# Designing a minibinder against a NifU N-terminal domain protein

The target is the NIF system FeS cluster assembly NifU N-terminal domain-containing protein from Gammaproteobacteria.

Target sequence: MTGDPYSPMVRQYFVRTSHAGDLPNAVSVALDQQGVHLRLAGTQENGRIQALRFRAWGCPHVIAACECFCDHYEGRPVPELSAFRAGDIMRKLSVPVEKTGRILVLEDAVRSLGRSFCDSSASPSS

Starting binder sequence: MEKLSEEDRKILRELIDKLIEFEEKIADFMHLSDAFESAFFMIYEVKDEKLREKYLERLEKLVEEHRGDYYTREVTPEELKKILEKMLQ

Structure prediction before any mutation:
């Protein structure tokens, strides 16, 4: 189907949203930009990401991008969040260039989540 | 627009129900334009080309009916279900 706007990777992640949902007692961030409302939530233990979840009000490319992010970063060291780039997702999922701004919302949310993890770990005394 | 056979209507109802179950996990609200894009996504998965074209025609009619608020209206999964079920008629 030459007119199909969705790559095989988008189809896989869109159908398999295993990281969709809420996460109680987690660090969470929310952004509302570019027609996308996005919430990321995460927990960490000993500097490693234990769980990631998302809710996303957006198109199939945004939803697939969020799932792709969660799938690849869950279990990794928290500092690796700073390496996440929208361009990598755009290439991996073959996201149309006109949707770049939507994927940048995810990048901004990931940066914010990384900062929030660091702020939480700065109060470790209890 | 051709009337759907009972079998074709049941298939479409199943697609709608699957989409709504999916959206309930992801979002409390979504823009109608994004919701319709997800509906297009599900219809593009239909392998029978003739049946796929029937469903696309119906969804395109819904898009036209909602042209005035397509990019601004937010819907819940319940509201989306009612809108999409118009394609069964």
């Amino acid at each position: 189907m030459t007119g199909d706007p969705y790559s095989p990777m988008v189809r896989q992640y869109f159908v398999r949203t295993s990281h969709a949902g809420d996460l109680p007692n987690a660090v969470s961030v929310a952004l509302d930009q570019q027609g996308v409302h996005l919430r990321l939530a995460g927990t960490q233990e000993n500097g490693r990401i234990q769980a990631l979840r998302f809710r996303a009000w957006g198109c199939p490319h945004v939803i697939a991008a969020c799932e792709c992010f969660c799938d690849h970063y869950e279990g990794r060291p928290v500092p690796e969040l700073s390496a996440f780039r929208a361009g990598d997702i755009m290439r991996k999922l073959s996201v149309p260039v006109e949707k770049t701004g939507r994927i940048l919302v995810l990048e901004d949310a990931v940066r914010s989540l990384g900062r929030s993890f660091c702020d939480s770990s700065a109060s470790p005394s209890s | 627009m051709e009337k759907l056979s009972e079998e074709d209507r049941k298939i479409l109802r199943e697609l709608i129900d699957k989409l709504i179950e999916f959206e309930e996990k992801i979002a409390d609200f979504m823009h109608l334009s994004d919701a319709f894009e997800s509906a297009f996504f599900m219809i593009y998965e239909v392998k029978d080309e003739k049946l796929r074209e029937k469903y696309l025609e119906r969804l395109e009619k819904l898009v036209e009916e909602h042209r005035g608020d397509y990019y601004t209206r937010e819907v819940t999964p319940e509201e989306l279900k009612k809108i999409l079920e118009k394609m069964l008629q």

All structures here are predicted, and every binding outcome is computed from them rather than measured.

## Candidate 1: Phe22Val + Phe29Leu

Phe22Val in the binder's first helix, combined with Phe29Leu in the following loop, is predicted to weaken binding. Both replace an aromatic ring with a smaller aliphatic group. Neither this candidate nor the starting binder can be placed reliably on the target, so contacts offer no explanation. The starting sequence remains the working design.

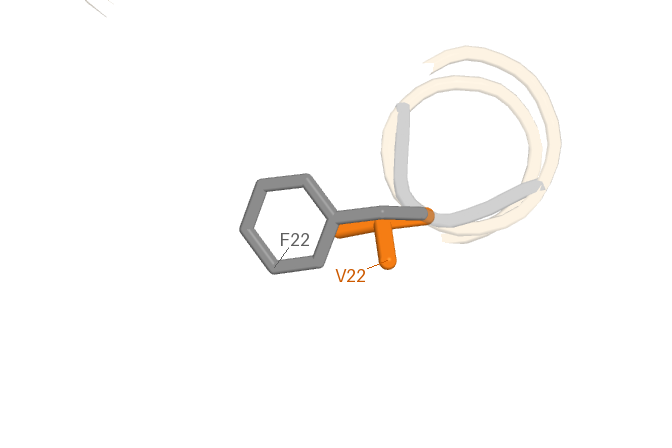
Phe22Val, with the old binder overlaid on the new pose, the old side chain gray and the new one orange; target residues, blue in other close-ups, are too distant to appear. Each close-up shows one of several predicted models, with close polar atoms joined by dashes; the text goes by what most predictions agree on, which may be fewer bonds.

## Candidate 2: Ala27Ser

The loop substitution Ala27Ser is predicted to be deleterious. It adds a hydroxyl to a small side chain, but with the binding mode uncertain before and after, the cause is unknown. Ala27 stays.

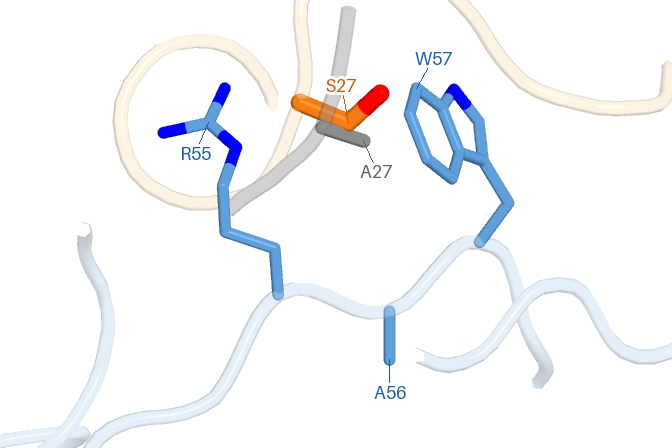
Ala27Ser beside target Arg55, Ala56 and Trp57.

## Candidate 3: Glu37Asp

In the second helix, Glu37Asp is predicted to weaken binding. Aspartate keeps the negative charge on a shorter side chain. Again there is no dependable placement from which to infer a reason, and Glu37 is retained.

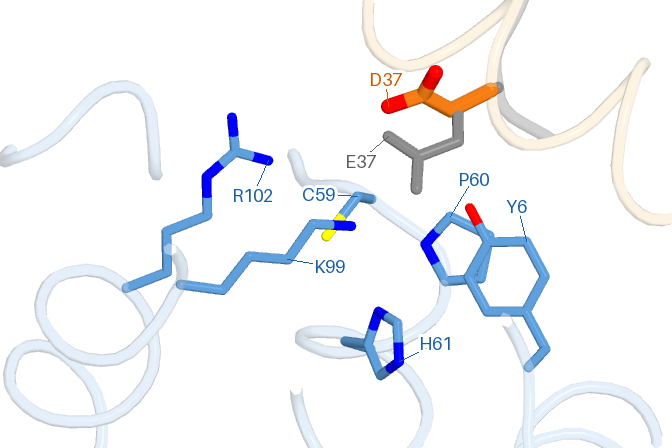
Glu37Asp with target Tyr6, Pro60, Lys99 and Arg102.

## Candidate 4: Phe22Ile

Phe22Ile, in the first helix, is predicted to strengthen binding greatly. The binder now adopts a well-defined position, with Ile22 resting against target Phe14 and Val15. A compact, branched side chain may fit this hydrophobic helical surface better than a bulky ring. This candidate becomes the working design.

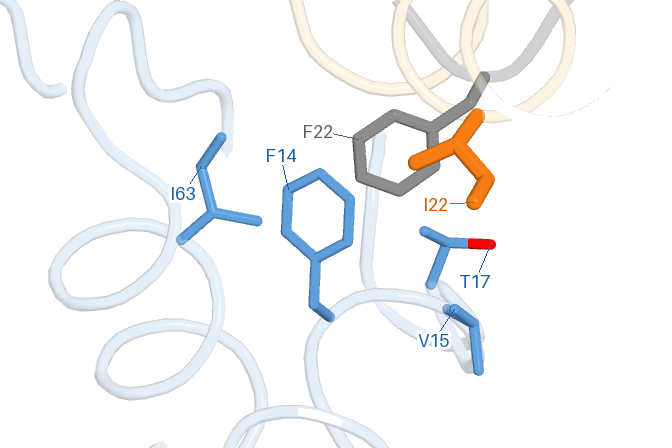
Phe22Ile among target Phe14, Val15, Thr17 and Ile63.

## Candidate 5: Ile26Gly

At the end of the first helix, Ile26Gly is predicted to be strongly deleterious. Binder Ile26 nestles against target Thr17, Ala56 and Ile63 and forms a backbone-to-backbone hydrogen bond with Ala56. Glycine keeps that bond but loses the packing, and contacts with target Arg11 and Asp4 are lost elsewhere. The hydrogen bond alone appears insufficient, and glycine may also loosen the helix. Ile26 stays.

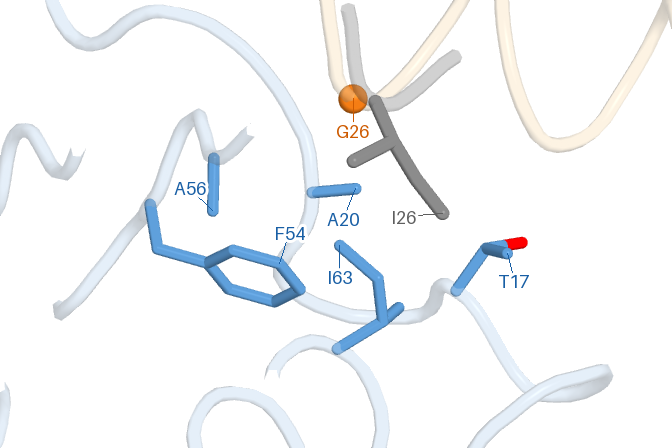
Ile26Gly with target Thr17, Ala20, Phe54, Ala56 and Ile63.

## Candidate 6: Ser38Pro

Ser38Pro, in the second helix, is predicted to weaken binding sharply. Serine only grazes target Phe14 and Pro60, whereas proline sits against both, so the contacts do not explain the loss. Proline lacks a backbone amide hydrogen and may distort the helix. The substitution is dropped.

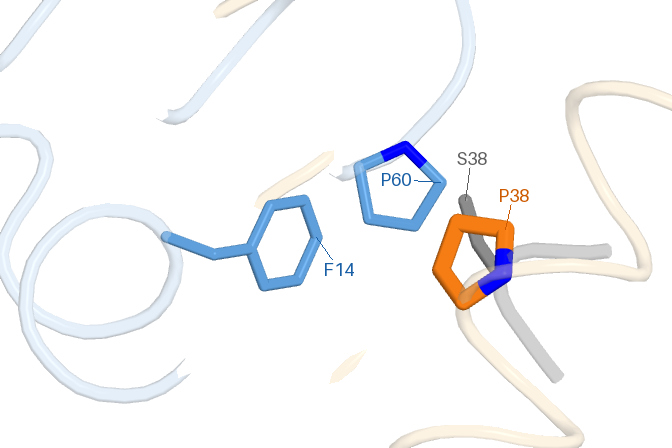
Ser38Pro next to target Phe14 and Pro60.

## Candidate 7: Phe29Leu

On its own, Phe29Leu is predicted to be highly deleterious. Binder Phe29 lies against target Trp57 and makes a backbone hydrogen bond to it; with leucine, the binder no longer has a reliable placement. Leucine may support this loop arrangement poorly, although that does not establish a need for an aromatic ring. The working design is unchanged.

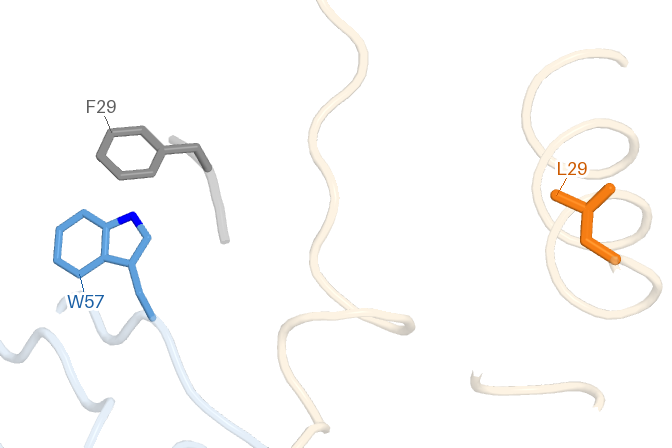
Phe29Leu near target Trp57, with the variant overlaid on the earlier design's pose.

## Candidate 8: Phe41Val

Phe41Val, in the second helix, is predicted to be beneficial. Valine touches the same target residues as phenylalanine, namely Tyr6, Arg11, Phe14 and Pro60, though a backbone hydrogen bond to Arg11 disappears. Binder Ser38 and Met42 gain packing against target Phe14, and a backbone hydrogen bond to target Arg55 passes from binder Lys25 to Ile26. The smaller side chain plausibly lets the helix settle closer. Val41 joins Ile22 in the working design.

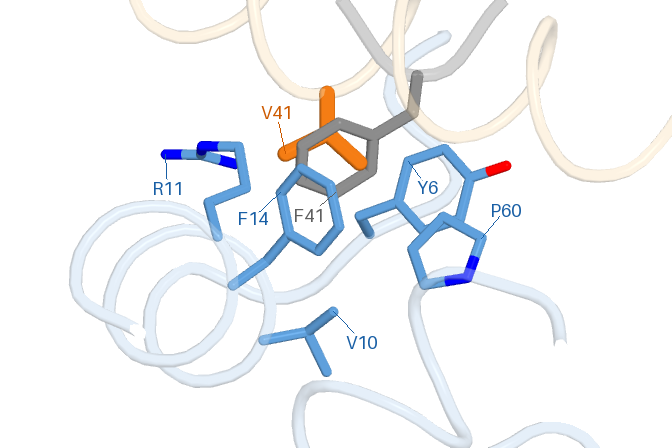
Phe41Val among target Tyr6, Val10, Arg11, Phe14 and Pro60.

## Candidate 9: His31Tyr

The loop substitution His31Tyr is predicted to weaken binding severely. Binder His31 has no persistent target contact at this stage, yet tyrosine leaves the whole binding mode uncertain. The contacts do not account for this, and His31 is kept.

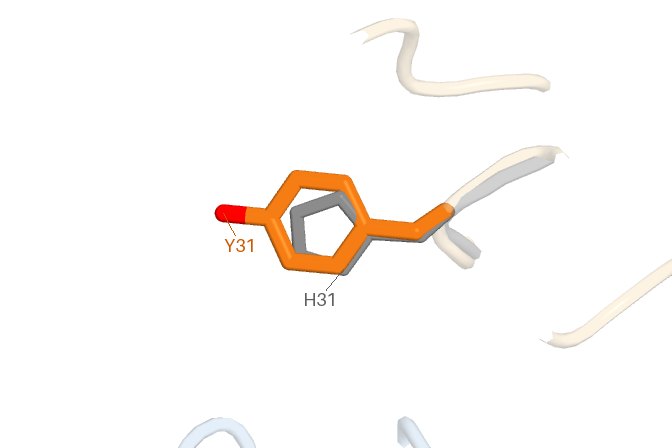
His31Tyr overlaid on the earlier design's pose, with no target residue near enough to draw.

## Candidate 10: Phe29Glu + Glu74Ile

Together, the loop substitutions Phe29Glu + Glu74Ile are predicted to strengthen binding. Glu29 preserves both the packing and the backbone hydrogen bond with target Trp57. Ile74 also reaches that tryptophan, whereas Glu74 has no lasting target contact.

Elsewhere, binder Lys25 gains hydrogen bonds to target Thr17 and Arg55, while binder Ile26 loses its bond to Arg55. Binder Ala27 and Met42 lose their packing against target Trp57 and Phe14, respectively. A new hydrophobic partner for the tryptophan could explain the gain, but neither substitution can be credited alone. Both are carried forward.

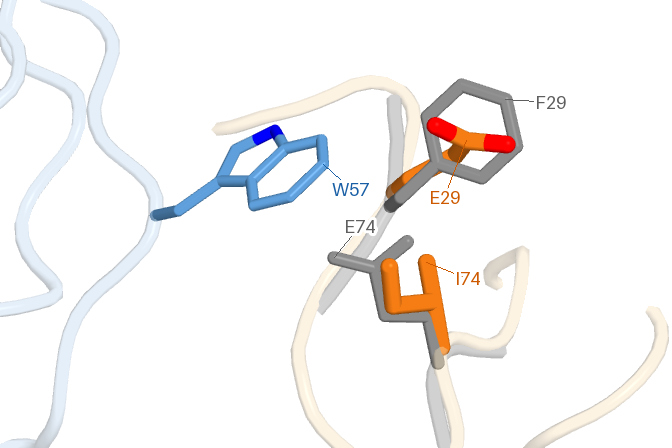
Phe29Glu + Glu74Ile with target Trp57.

## Candidate 11: Lys18Arg

Lys18Arg, in the first helix, is predicted to be neutral. Lysine just brushes target Val15, while arginine donates a hydrogen bond to its backbone. Such a bond may do little more than replace one with water. The working design keeps Lys18.

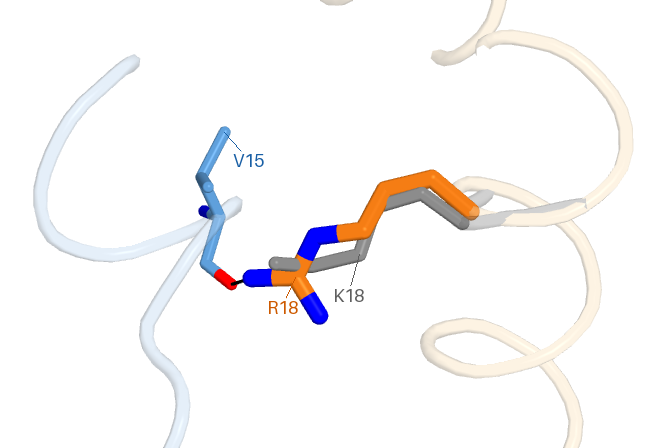
Lys18Arg beside target Val15.

## Candidate 12: Ile22Gln + Glu29Ile

The pair Ile22Gln + Glu29Ile is predicted to be deleterious. In the first helix, Gln22 still touches target Val15 but trades packing against target Phe14 for a hydrogen bond to its backbone. In the loop, Ile29 stays against target Trp57 without the backbone hydrogen bond. Binder Ala27 regains contact with that tryptophan, but binder Lys25 loses its bonds to target Thr17. Either substitution could be responsible, and neither is kept.

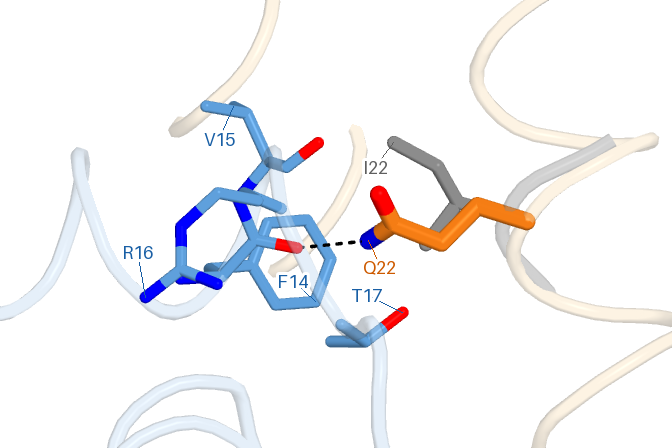
Ile22Gln with target Phe14, Val15, Arg16 and Thr17.

## Candidate 13: Phe40Glu

In the second helix, Phe40Glu is predicted to leave binding essentially unchanged. Phenylalanine hardly reaches target Tyr6, while glutamate both lies against it and hydrogen-bonds to it. Binder Glu45 gains contact with target Val15, but binder Tyr44 loses its packing against Tyr6. These changes may cancel out, and Phe40 stays.

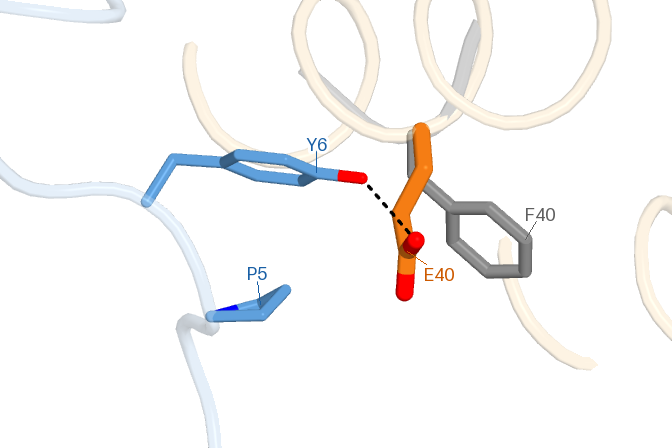
Phe40Glu near target Pro5 and Tyr6.

## Candidate 14: His31Val + Tyr44Phe

His31Val + Tyr44Phe is predicted to weaken binding greatly. In the working design, loop residue His31 now rests against target Trp57, a contact valine does not maintain. Tyr44, in the binder's second helix, hydrogen-bonds to the backbone of target Gly3 and lies along Asp4, Pro5 and Tyr6.

The candidate binds in a different modelled orientation, with Phe44 against target Tyr6, Arg11, Phe14 and Pro60. The tyrosine hydroxyl may help position the helix, but its removal cannot be separated from the loop change. Both substitutions are discarded.

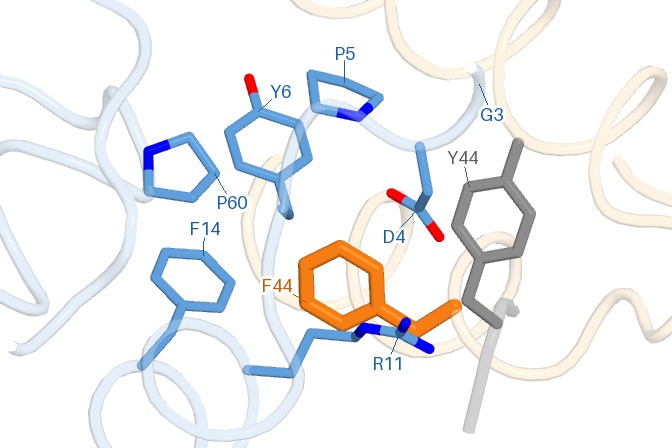
Tyr44Phe with target Gly3 through Tyr6, Arg11, Phe14 and Pro60.

## Candidate 15: Asp28Tyr

Asp28Tyr, in the loop after the first helix, is predicted to be deleterious. Aspartate forms a salt bridge with target Arg55. Tyrosine instead leans on that arginine and hydrogen-bonds to target Asp22, while binder Lys25 loses its bond to the backbone of target Thr17. The new contacts apparently fail to compensate for the charge pair, so Asp28 remains.

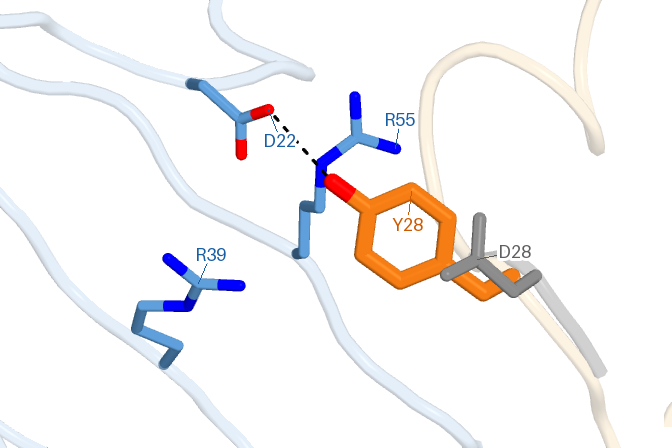
Asp28Tyr among target Asp22, Arg39 and Arg55.

## Candidate 16: Leu80Phe

Leu80Phe, in the fourth helix, is predicted to be neutral. Neither side chain engages the target consistently, which fits a tolerated hydrophobic exchange away from the interface. It is not carried forward.

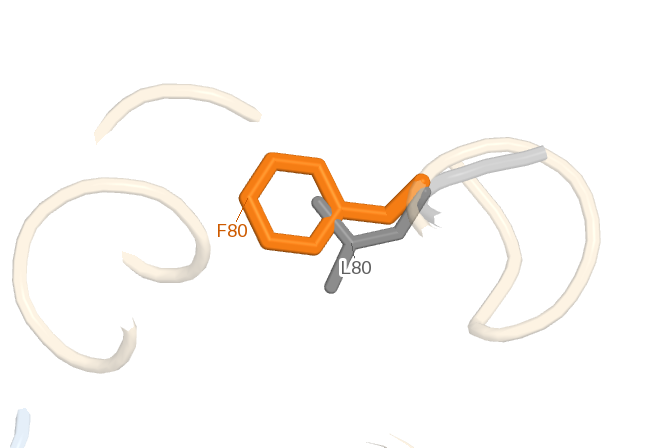
Leu80Phe, with no target residue close enough to show.

## Candidate 17: Ile22Gln + Ile26Arg

In the first helix, Ile22Gln + Ile26Arg is predicted to be severely deleterious. The isoleucines cover target Phe14, Val15, Thr17, Ala56 and Ile63; with polar replacements, the binder has no trustworthy placement. Burying an amide and a charge on this largely nonpolar surface is probably costly, though their separate shares are unknown. Both isoleucines stay.

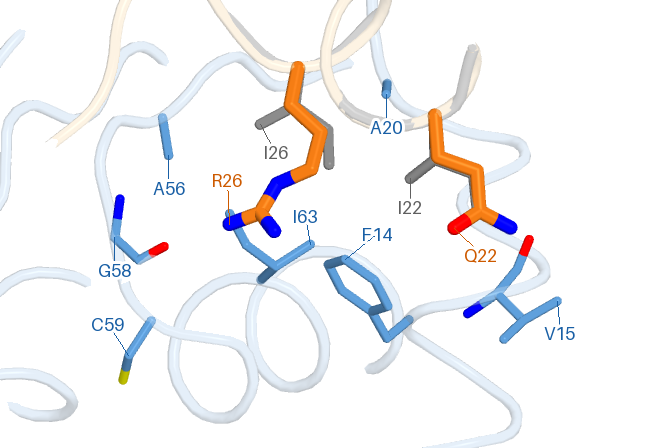
Ile22Gln + Ile26Arg overlaid on the earlier design's pose, near target Phe14, Val15, Ala56 and Ile63.

## Candidate 18: Glu37Trp

Glu37Trp, in the second helix, is predicted to weaken binding substantially. Glutamate touches target Pro60, hydrogen-bonds to Tyr6 and forms a salt bridge with Lys99. Tryptophan covers target Pro5, Tyr6 and Pro60 but makes neither polar interaction. Elsewhere, packing is gained at target Ala20 and Phe14, while contacts with target Thr17 and Tyr6 are lost. Added bulk seems a poor exchange for a well-placed carboxylate, and Glu37 is retained.

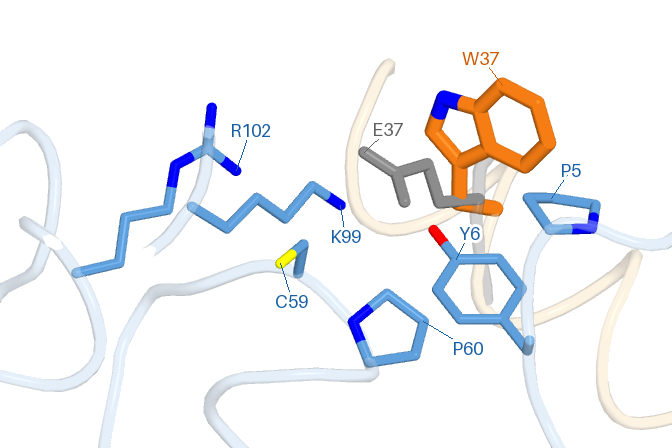
Glu37Trp with target Pro5, Tyr6, Pro60 and Lys99.

## Candidate 19: Ala27Lys

The loop substitution Ala27Lys is predicted to be deleterious. Alanine lightly touches target Arg55, Ala56 and Trp57. Lysine presses against the latter two and hydrogen-bonds to the backbone of target Gly58, while binder Lys25 loses a bond to target Thr17. The contacts give no clear cause, although partly burying a charge may be costly. Ala27 stays.

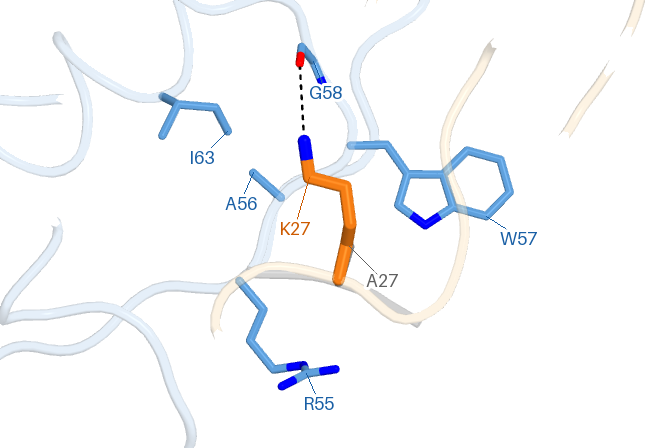
Ala27Lys beside target Arg55, Ala56, Trp57 and Gly58.

## The final design

The best design overall is candidate 10, which carries Phe22Ile + Phe29Glu + Phe41Val + Glu74Ile. It is predicted to bind far better than the starting sequence, and its interface is modelled with confidence.

Final binder sequence: MEKLSEEDRKILRELIDKLIEIEEKIADEMHLSDAFESAFVMIYEVKDEKLREKYLERLEKLVEEHRGDYYTRIVTPEELKKILEKMLQ

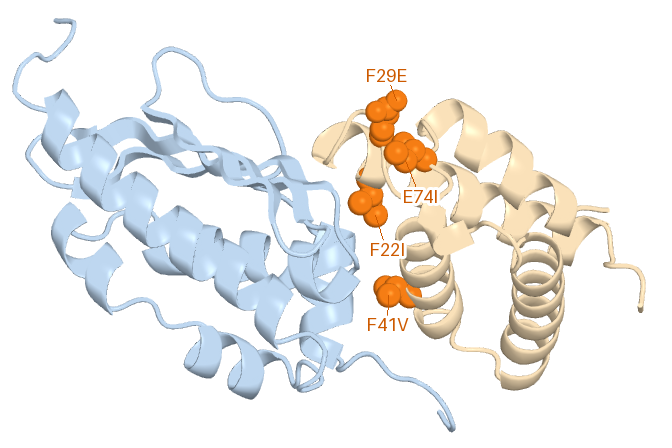
The final complex, with the target pale blue, the binder pale orange and the side chains that differ from the start as orange spheres.

## What this target wants from a binder

On the binder's first helix, the predictions favor aliphatic side chains. Leu19 and Ile22 meet target Phe14, Ile22 also covers target Val15, and Ile26 fits against target Thr17, Ala56 and Ile63. Beside them, binder Lys25 supplies hydrogen bonds to target Thr17 and Arg55.

Along the target strand from Arg55 to Trp57, they favor backbone hydrogen bonds from binder positions 25, 26 and 29, an acidic Asp28 facing the arginine, and a small Ala27. Binder Glu29, His31 and Ile74 gather around the tryptophan, with Glu29 and Ile74 supported only as a pair.

On the second helix, the predictions favor a compact Val41 amid polar residues. Binder Glu37 and Glu45 form salt bridges with target Lys99 and Arg11, respectively, and binder Tyr44 holds the target segment from Gly3 to Tyr6. Binder Asp34 lies against target Gly58 and Cys59, and binder Ser38 against target Phe14.

In the binder, the predictions disfavor phenylalanine at 22 or 41, glycine at 26, lysine at 27, leucine at 29, tyrosine at 31 and proline at 38. They also argue against making positions 22 and 26 both polar, or replacing the acids at 28 and 37 with aromatic rings. The substitutions at 18, 40 and 80 make little difference. Extra contacts alone do not ensure stronger predicted binding; the favored design combines well-fitted hydrophobic side chains with intact salt bridges and hydrogen bonds.